# Side-chain swaps in an antibody Fv against a PEP-utilising enzyme mobile domain

The target is a PEP-utilising enzyme mobile domain-containing protein from Myxococcota, possibly a single domain of it.

Target sequence: MSDTDKAPLARGQGASPGQATGKMVFSPDEVVRLAAEGESVIFVRIETDSEDMPALRVAAGIVTTRGGLTSDAAIVARSLGKPCIAGCSSLVVSYADETLSVRGGVTLKKHHVLSIDGSRGLIFAD

Starting Fv, heavy chain (HC) and light chain (LC): VH: EVQLQQSGPELEKPGASVKISCKASGYTFTSSVMNWVKQSNGKSLEWIGNIVISFNFISYNQKFKGRATLTVDKSSSTAYMQLKSLTSEDSAVYYCARIGDHPASFDYWGQGTTLTVSS VL: DIQMTQSPASLSASVGETVTITCRASKNVDSFLAWYQQKQGKSPQLLVYNANNLAEGVPSRFSGSGSGTQFSLKINSLQPEDFGSYYCQHLVQVPYTFGGGTKLEIK

Here is the predicted structure of the unmutated complex.
Amino acid sequence: MSDTDKAPLARGQGASPGQATGKMVFSPDEVVRLAAEGESVIFVRIETDSEDMPALRVAAGIVTTRGGLTSDAAIVARSLGKPCIAGCSSLVVSYADETLSVRGGVTLKKHHVLSIDGSRGLIFAD
Amino acid sequence: EVQLQQSGPELEKPGASVKISCKASGYTFTSSVMNWVKQSNGKSLEWIGNIVISFNFISYNQKFKGRATLTVDKSSSTAYMQLKSLTSEDSAVYYCARIGDHPASFDYWGQGTTLTVSS
Amino acid sequence: DIQMTQSPASLSASVGETVTITCRASKNVDSFLAWYQQKQGKSPQLLVYNANNLAEGVPSRFSGSGSGTQFSLKINSLQPEDFGSYYCQHLVQVPYTFGGGTKLEIK
């Protein structure tokens, strides 16, 4: 009801079911810090590696712009019960600027609130 | 070519432990997920657990937690499943199986290792 | 844990017939479902991944369908090499549970 009618920011592959809302964050260390402060965080990466495990464990949701349903992040997210969207190729991450851009569209700075639907592969910006 | 070669048949007594190996070849071992499956009476399939190798992230089916231990040796591209405190109910065929290039599936399986537990 | 209920448990059919095997999940598994074929004395082999994609080398007479909680494997025009056991499995979250299997026998 209500918010399911708004247009998504982007679509990807629904890699782990569930819904999550939180501040988007790119740095794994910042994910851990904000989560320890009680904040809900959406961890956004191009792709992940083993150094990201602490962030993956505490994030409310996970988004990657590369990879797919068989990526390590997707499999770990499913095992942890975390909503995850993978392969969001219309999104561009800049780690230097700490931004998420839609190709041909808006640019969002870190801490902007995202909502994700890991079953449908939908990302919404608030 | 992707291959998963398992160690040979095991005969054990109740209360013993067994360690089954699964040697991988034909792909990058550390970029995959290794799963272990028990098949009882040539019929029932049960997932034992897995390891996401690059993350060293291990998950167990609750039924096997505490008795099964999953490990890998990255230098030899070999996964291991150890099962302790054996009973006759552990008599089964055990498979390793990977999650690899085909999403939501075990796309390659080992040949199976038969374990017989008898007094 | 998500329970996978597979039916029928056994099925007799003749070469040339079309058969359908079903699998029901106790909870939504989206499209995270695989089908396997196991011939007597052999390892399981992947037939269908992600609910409806045929693995390489699988004949087009096989097809998978469904999403959510209801899934089917259809085998058109059965061939002698199709007899054996079939299993569904969900991979949405651990534990990755299997259906009870369907033994497909020649009539």

The target site has a helical face (S50, M53, L56, R57, D72, I75, V76, R78, S79, L80), bordered by strand residues G14 and A15 and loop residues P17, T48, D49, L69, T70 and S119. Antibody residues are marked HC or LC and numbered sequentially along each chain. All structures and binding effects here come from computed models of the complex, not from measurement. Each mutant is compared with the parent sequence, the best design up to that point.

## CDR-L1 and the rim of the site

The first mutant is HC S59I with LC D30L/F32Y. HC S59 grazes target S79, LC D30 hydrogen-bonds to target S119, and LC F32 rests against target A15 and R78. Predicted affinity falls sharply, and no reliable binding mode emerges. Leucine cannot keep the side-chain hydrogen bond, which may contribute, but the three swaps cannot be separated.

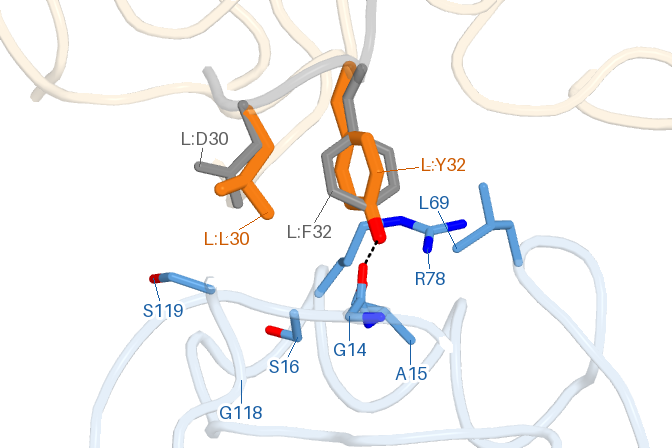
LC F32Y and D30L near target A15, R78 and S119, with old side chains gray, new ones orange and target residues blue. Throughout, dashed lines are the polar contacts of just the one model drawn; the text goes by what most predictions agree on, which may be fewer bonds.

HC S31Y with LC F32M replaces a serine at the edge of target D72 and, again, the ring lying on target A15 and R78. This mutant scores far below the parent sequence, with no dependable placement on the target. Both mutants so far alter LC F32, so its plain aromatic ring may matter, though neither tests it alone.

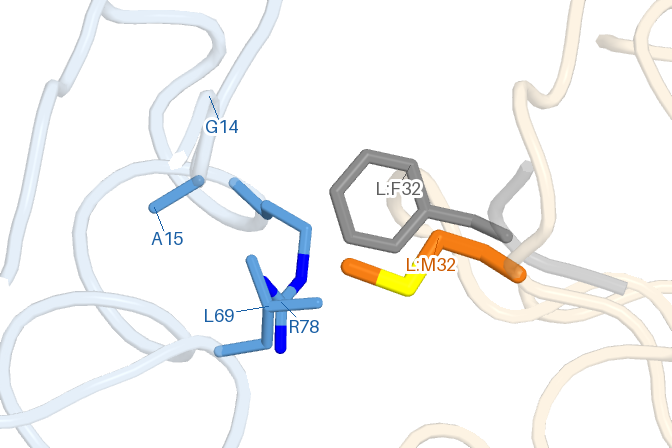
LC F32M beside target G14, A15, L69 and R78.

## CDR-H2 and the helical face

HC S54 hydrogen-bonds to target D72, and LC Q93 just reaches target R78. Swapping them together, HC S54R with LC Q93E, badly underperforms in silico. The model cannot settle on a complex. Each new charge looks complementary to its target neighbour, and there are no contacts to explain the result.

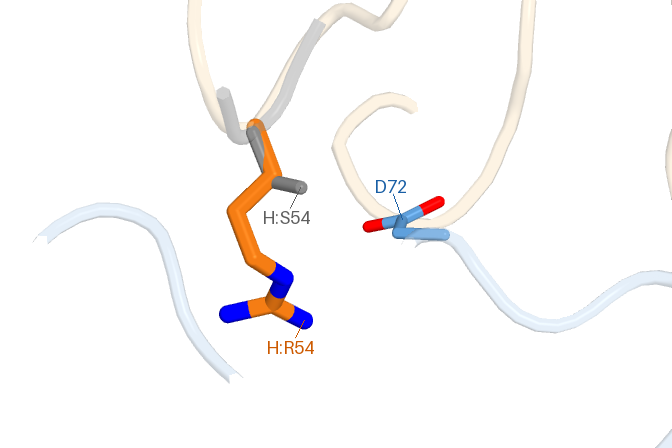
HC S54R near target D72, overlaid on the parent's pose.

Next comes HC V52E/F55V with LC L91W. HC V52 touches target D72 and V76, HC F55 spreads across target T48, D49, S50, M53, L56, D72 and V76, and LC L91 brushes target R78. Predicted affinity drops steeply, and the docking becomes uncertain. An acid beside target D72, a much smaller residue at HC 55 and a bulky indole at LC 91 are all plausible causes.

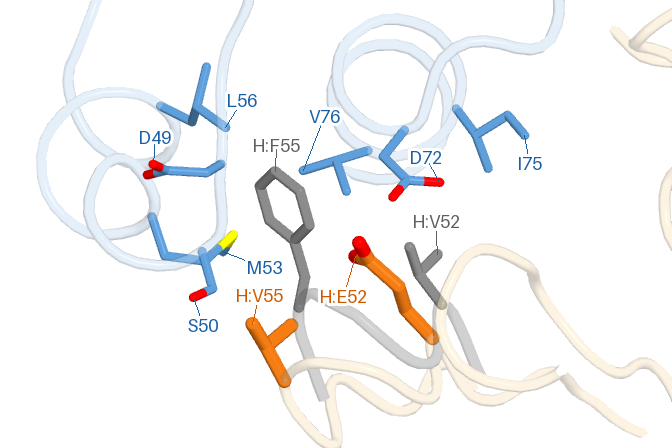
HC F55V and V52E overlaid on the parent's pose, among target M53, L56, D72 and V76.

HC S59R/I99F enlarges two residues that only skim the target, at S79 and I75 respectively. The mutant lands far below the parent sequence in silico and has no trustworthy pose. A light contact may not mean there is room for a larger side chain.

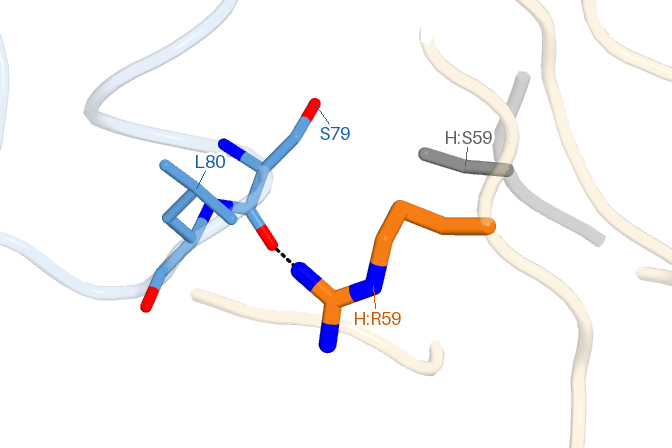
HC S59R next to target S79 and L80.

## CDR-L3 and target R78

In LC L91D/V94I, the outgoing leucine makes slight contact with target R78 and the valine sits against target S79. Predicted affinity rises, and this becomes the parent sequence. LC D91 forms a salt bridge and a backbone hydrogen bond with target R78, while LC I94 keeps the S79 contact. CDR-H3 also shifts its hold on target T70: HC P103 lets go, HC I99 leans on it and HC G100 adds a backbone hydrogen bond. The new charge pair is the likeliest source of the gain, although it is not isolated.

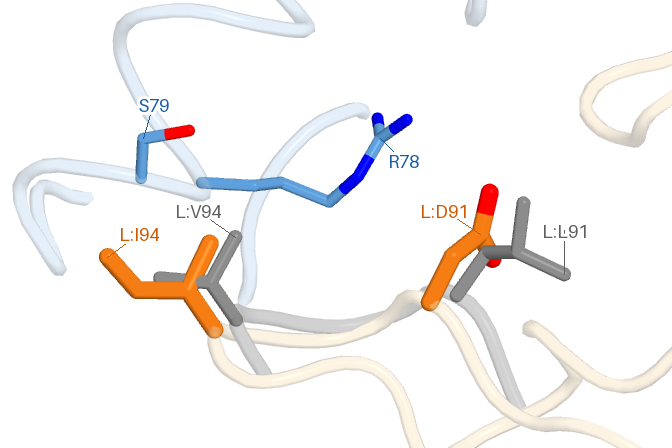
LC L91D and V94I with target R78 and S79.

## HC 55 and the patch around target M53

HC S32G/F55M with LC Q93E changes a serine with no lasting target contact, the broadly packed phenylalanine, and the glutamine at the fringe of target R78. It outperforms the parent sequence in silico, and all three swaps carry forward. HC M55 keeps target T48, D49, S50, M53 and D72 but gives up L56 and V76. HC G32 stays off the target, and LC E93 still only grazes R78. The contacts do not explain the gain; a flexible methionine or a more acidic surface near R78 might help.

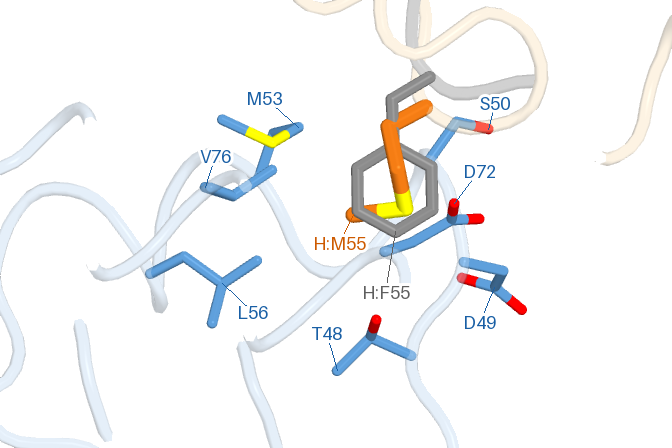
HC F55M against target T48, D49, S50, M53, L56, D72 and V76.

HC M55F/A104L exchanges that methionine for the original ring and enlarges an alanine that has no stable target contact. Predicted affinity falls a long way. HC F55 regains target V76 and HC L104 meets target L69 and R78, but the LC D91 salt bridge disappears. Since earlier parents accommodate phenylalanine, the leucine is the stronger suspect, perhaps nudging R78 away from its partner.

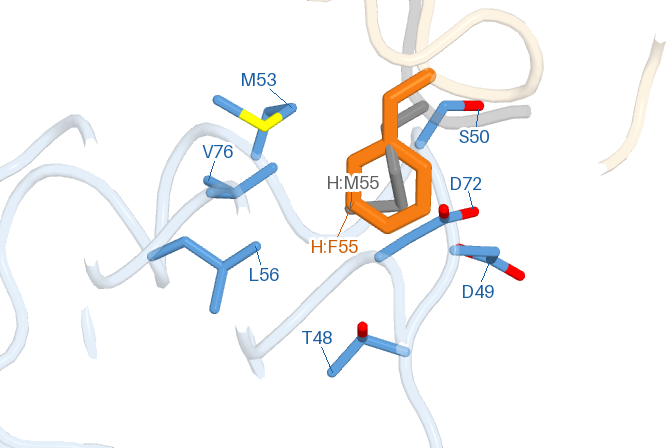
HC M55F with target D49, S50, M53, D72 and V76.

HC M55K with LC D30N alters the methionine covering target M53 and its neighbours, and the aspartate bonded to target S119. The pair scores below the parent sequence. HC K55 gains a hydrogen bond to target T48 and a salt bridge with D72, while LC N30 keeps only faint contact with target P17 and S119. The lost S119 bond, or the cost of partly burying a lysine, may outweigh the additions.

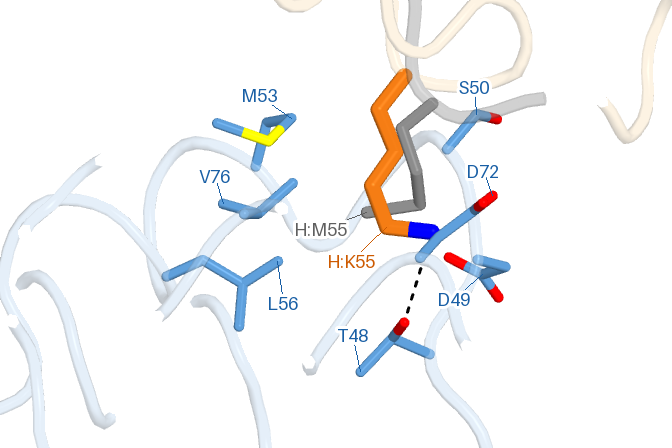
HC M55K near target T48, D49, M53, L56 and D72.

## Light-chain contacts near target L69 and S79

LC N50L/Y96F removes polar groups from two marginal contacts, the asparagine with target L69 and the tyrosine with target I75 and S79. In silico, it underperforms by a wide margin. LC L50 now nestles against L69, but LC F96 no longer holds any target contact. The amide or hydroxyl may support the interface in ways these contacts do not show.

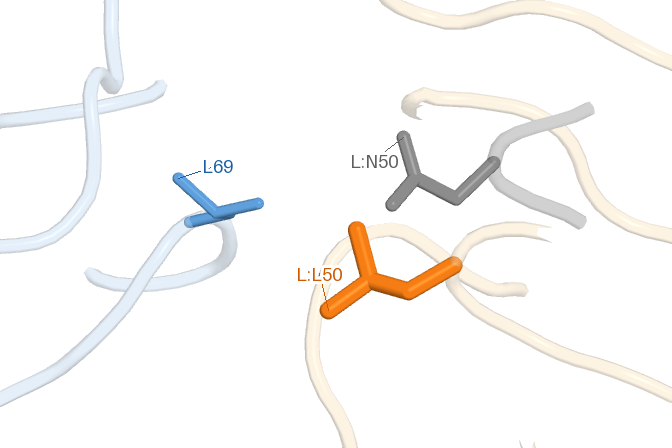
LC N50L beside target L69.

## CDR-H2, CDR-H3 and target D72

HC S54R/H102D replaces the serine hydrogen-bonded to target D72 and a histidine that brushes target T70. Predicted affinity rises, making this the new parent sequence. HC R54 lies against D72 and forms a salt bridge with it, while HC D102 remains peripheral. The salt bridge probably helps. Yet HC S54R and LC Q93E, now both present, were strongly disfavoured together in the starting Fv, so their effect evidently depends on the surrounding sequence.

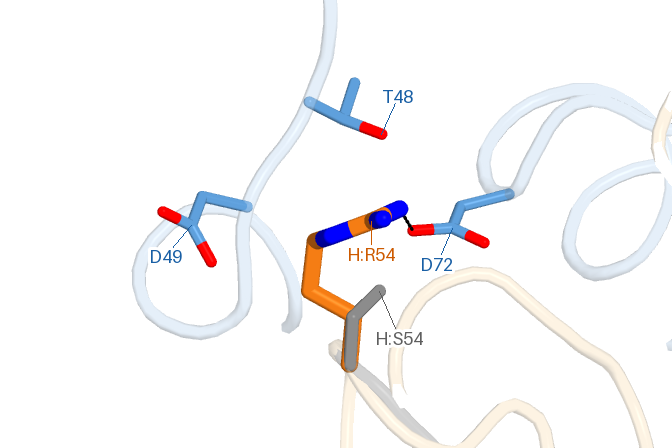
HC S54R with target T48, D49 and D72.

HC R54H/M55T swaps both the arginine paired with target D72 and the methionine on the M53 patch. It scores far below the parent sequence, and no convincing complex forms. Histidine is shorter and mostly neutral, and threonine, like the earlier valine, may be too short to span the patch.

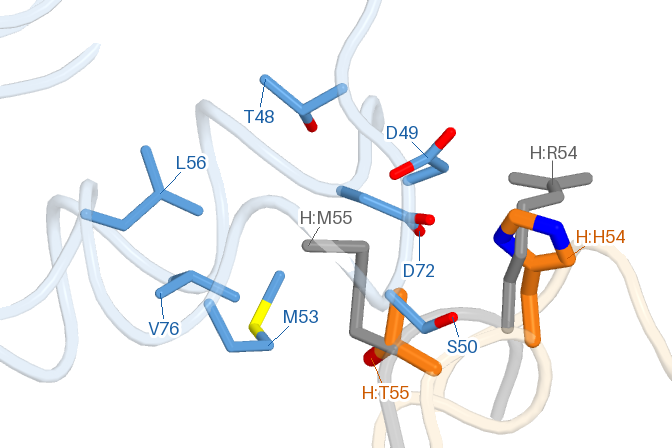
HC R54H and M55T near target D49, M53 and D72.

HC R54S/M55F with LC D30E returns the same two positions to their starting residues and lengthens the acid bonded to target S119. Predicted affinity falls. HC S54 hydrogen-bonds to target D72, HC F55 reaches target L56 and V76 again, and LC E30 keeps the S119 bond while touching target P17. HC V52, however, loses target I75. The wider packing apparently fails to make up for the missing salt bridge.

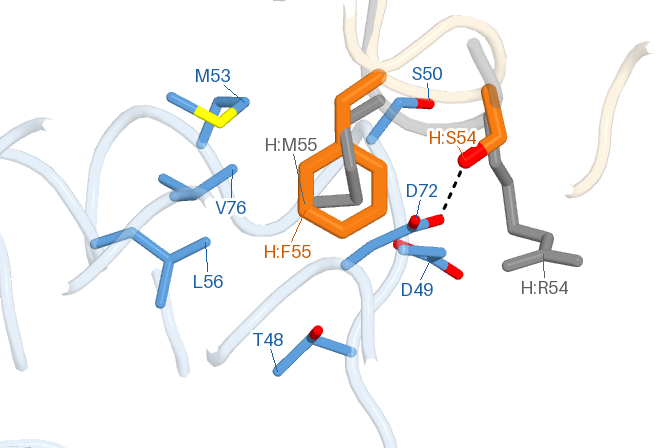
HC R54S and M55F with target M53, L56, D72 and V76.

HC F57V/I99E changes the ring that covers target M53, R57, V76, S79 and L80, and the isoleucine lying on target T70 and I75. The mutant heavily underperforms in silico, leaving its pose unresolved. Shrinking one hydrophobic contact and charging another could each be costly.

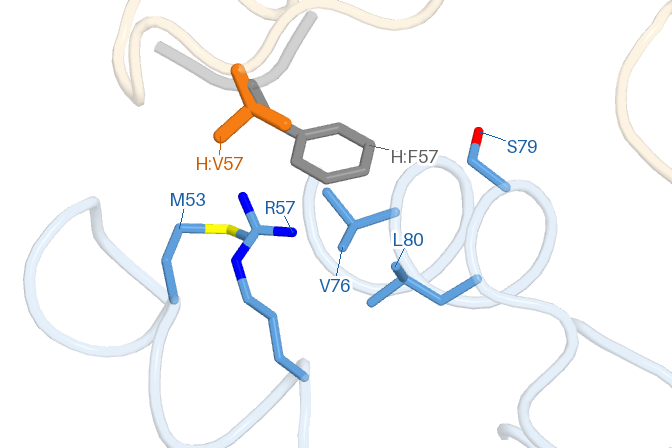
HC F57V overlaid on the parent's pose, with target M53, R57, V76, S79 and L80.

## The resulting Fv

The best design carries HC S32G/S54R/F55M/H102D and LC L91D/Q93E/V94I. Its predicted affinity is far above that of the starting Fv, and its interface is modelled with confidence.

Final sequence: VH: EVQLQQSGPELEKPGASVKISCKASGYTFTSGVMNWVKQSNGKSLEWIGNIVIRMNFISYNQKFKGRATLTVDKSSSTAYMQLKSLTSEDSAVYYCARIGDDPASFDYWGQGTTLTVSS VL: DIQMTQSPASLSASVGETVTITCRASKNVDSFLAWYQQKQGKSPQLLVYNANNLAEGVPSRFSGSGSGTQFSLKINSLQPEDFGSYYCQHDVEIPYTFGGGTKLEIK

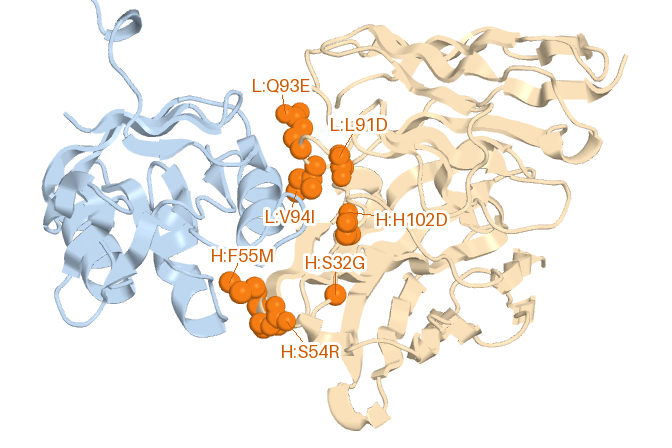
The final complex, target pale blue and Fv pale orange, with side chains that differ from the start as orange spheres.

## What this target wants

The predictions favor two charge pairs: an aspartate at LC 91 for target R78 and, in this background, an arginine at HC 54 for target D72. Around them they favor hydrophobic cover of the helical face by HC V33, V52, F57 and I99, with a long, uncharged residue at HC 55, preferably methionine. At the rim, the best model keeps LC F32 on target A15 and R78, LC V92 on P17 and LC I94 on S79, with hydrogen bonds from LC D30 to S119 and from HC G100 to T70.

The predictions disfavor mutants that shorten HC 55 or 57, put acids at HC 52 or 99, add bulk at HC 59 or 104, replace LC F32, or strip the polar groups from LC 50 and 96. Every swap was tested in combination, so these warnings are provisional for any single position.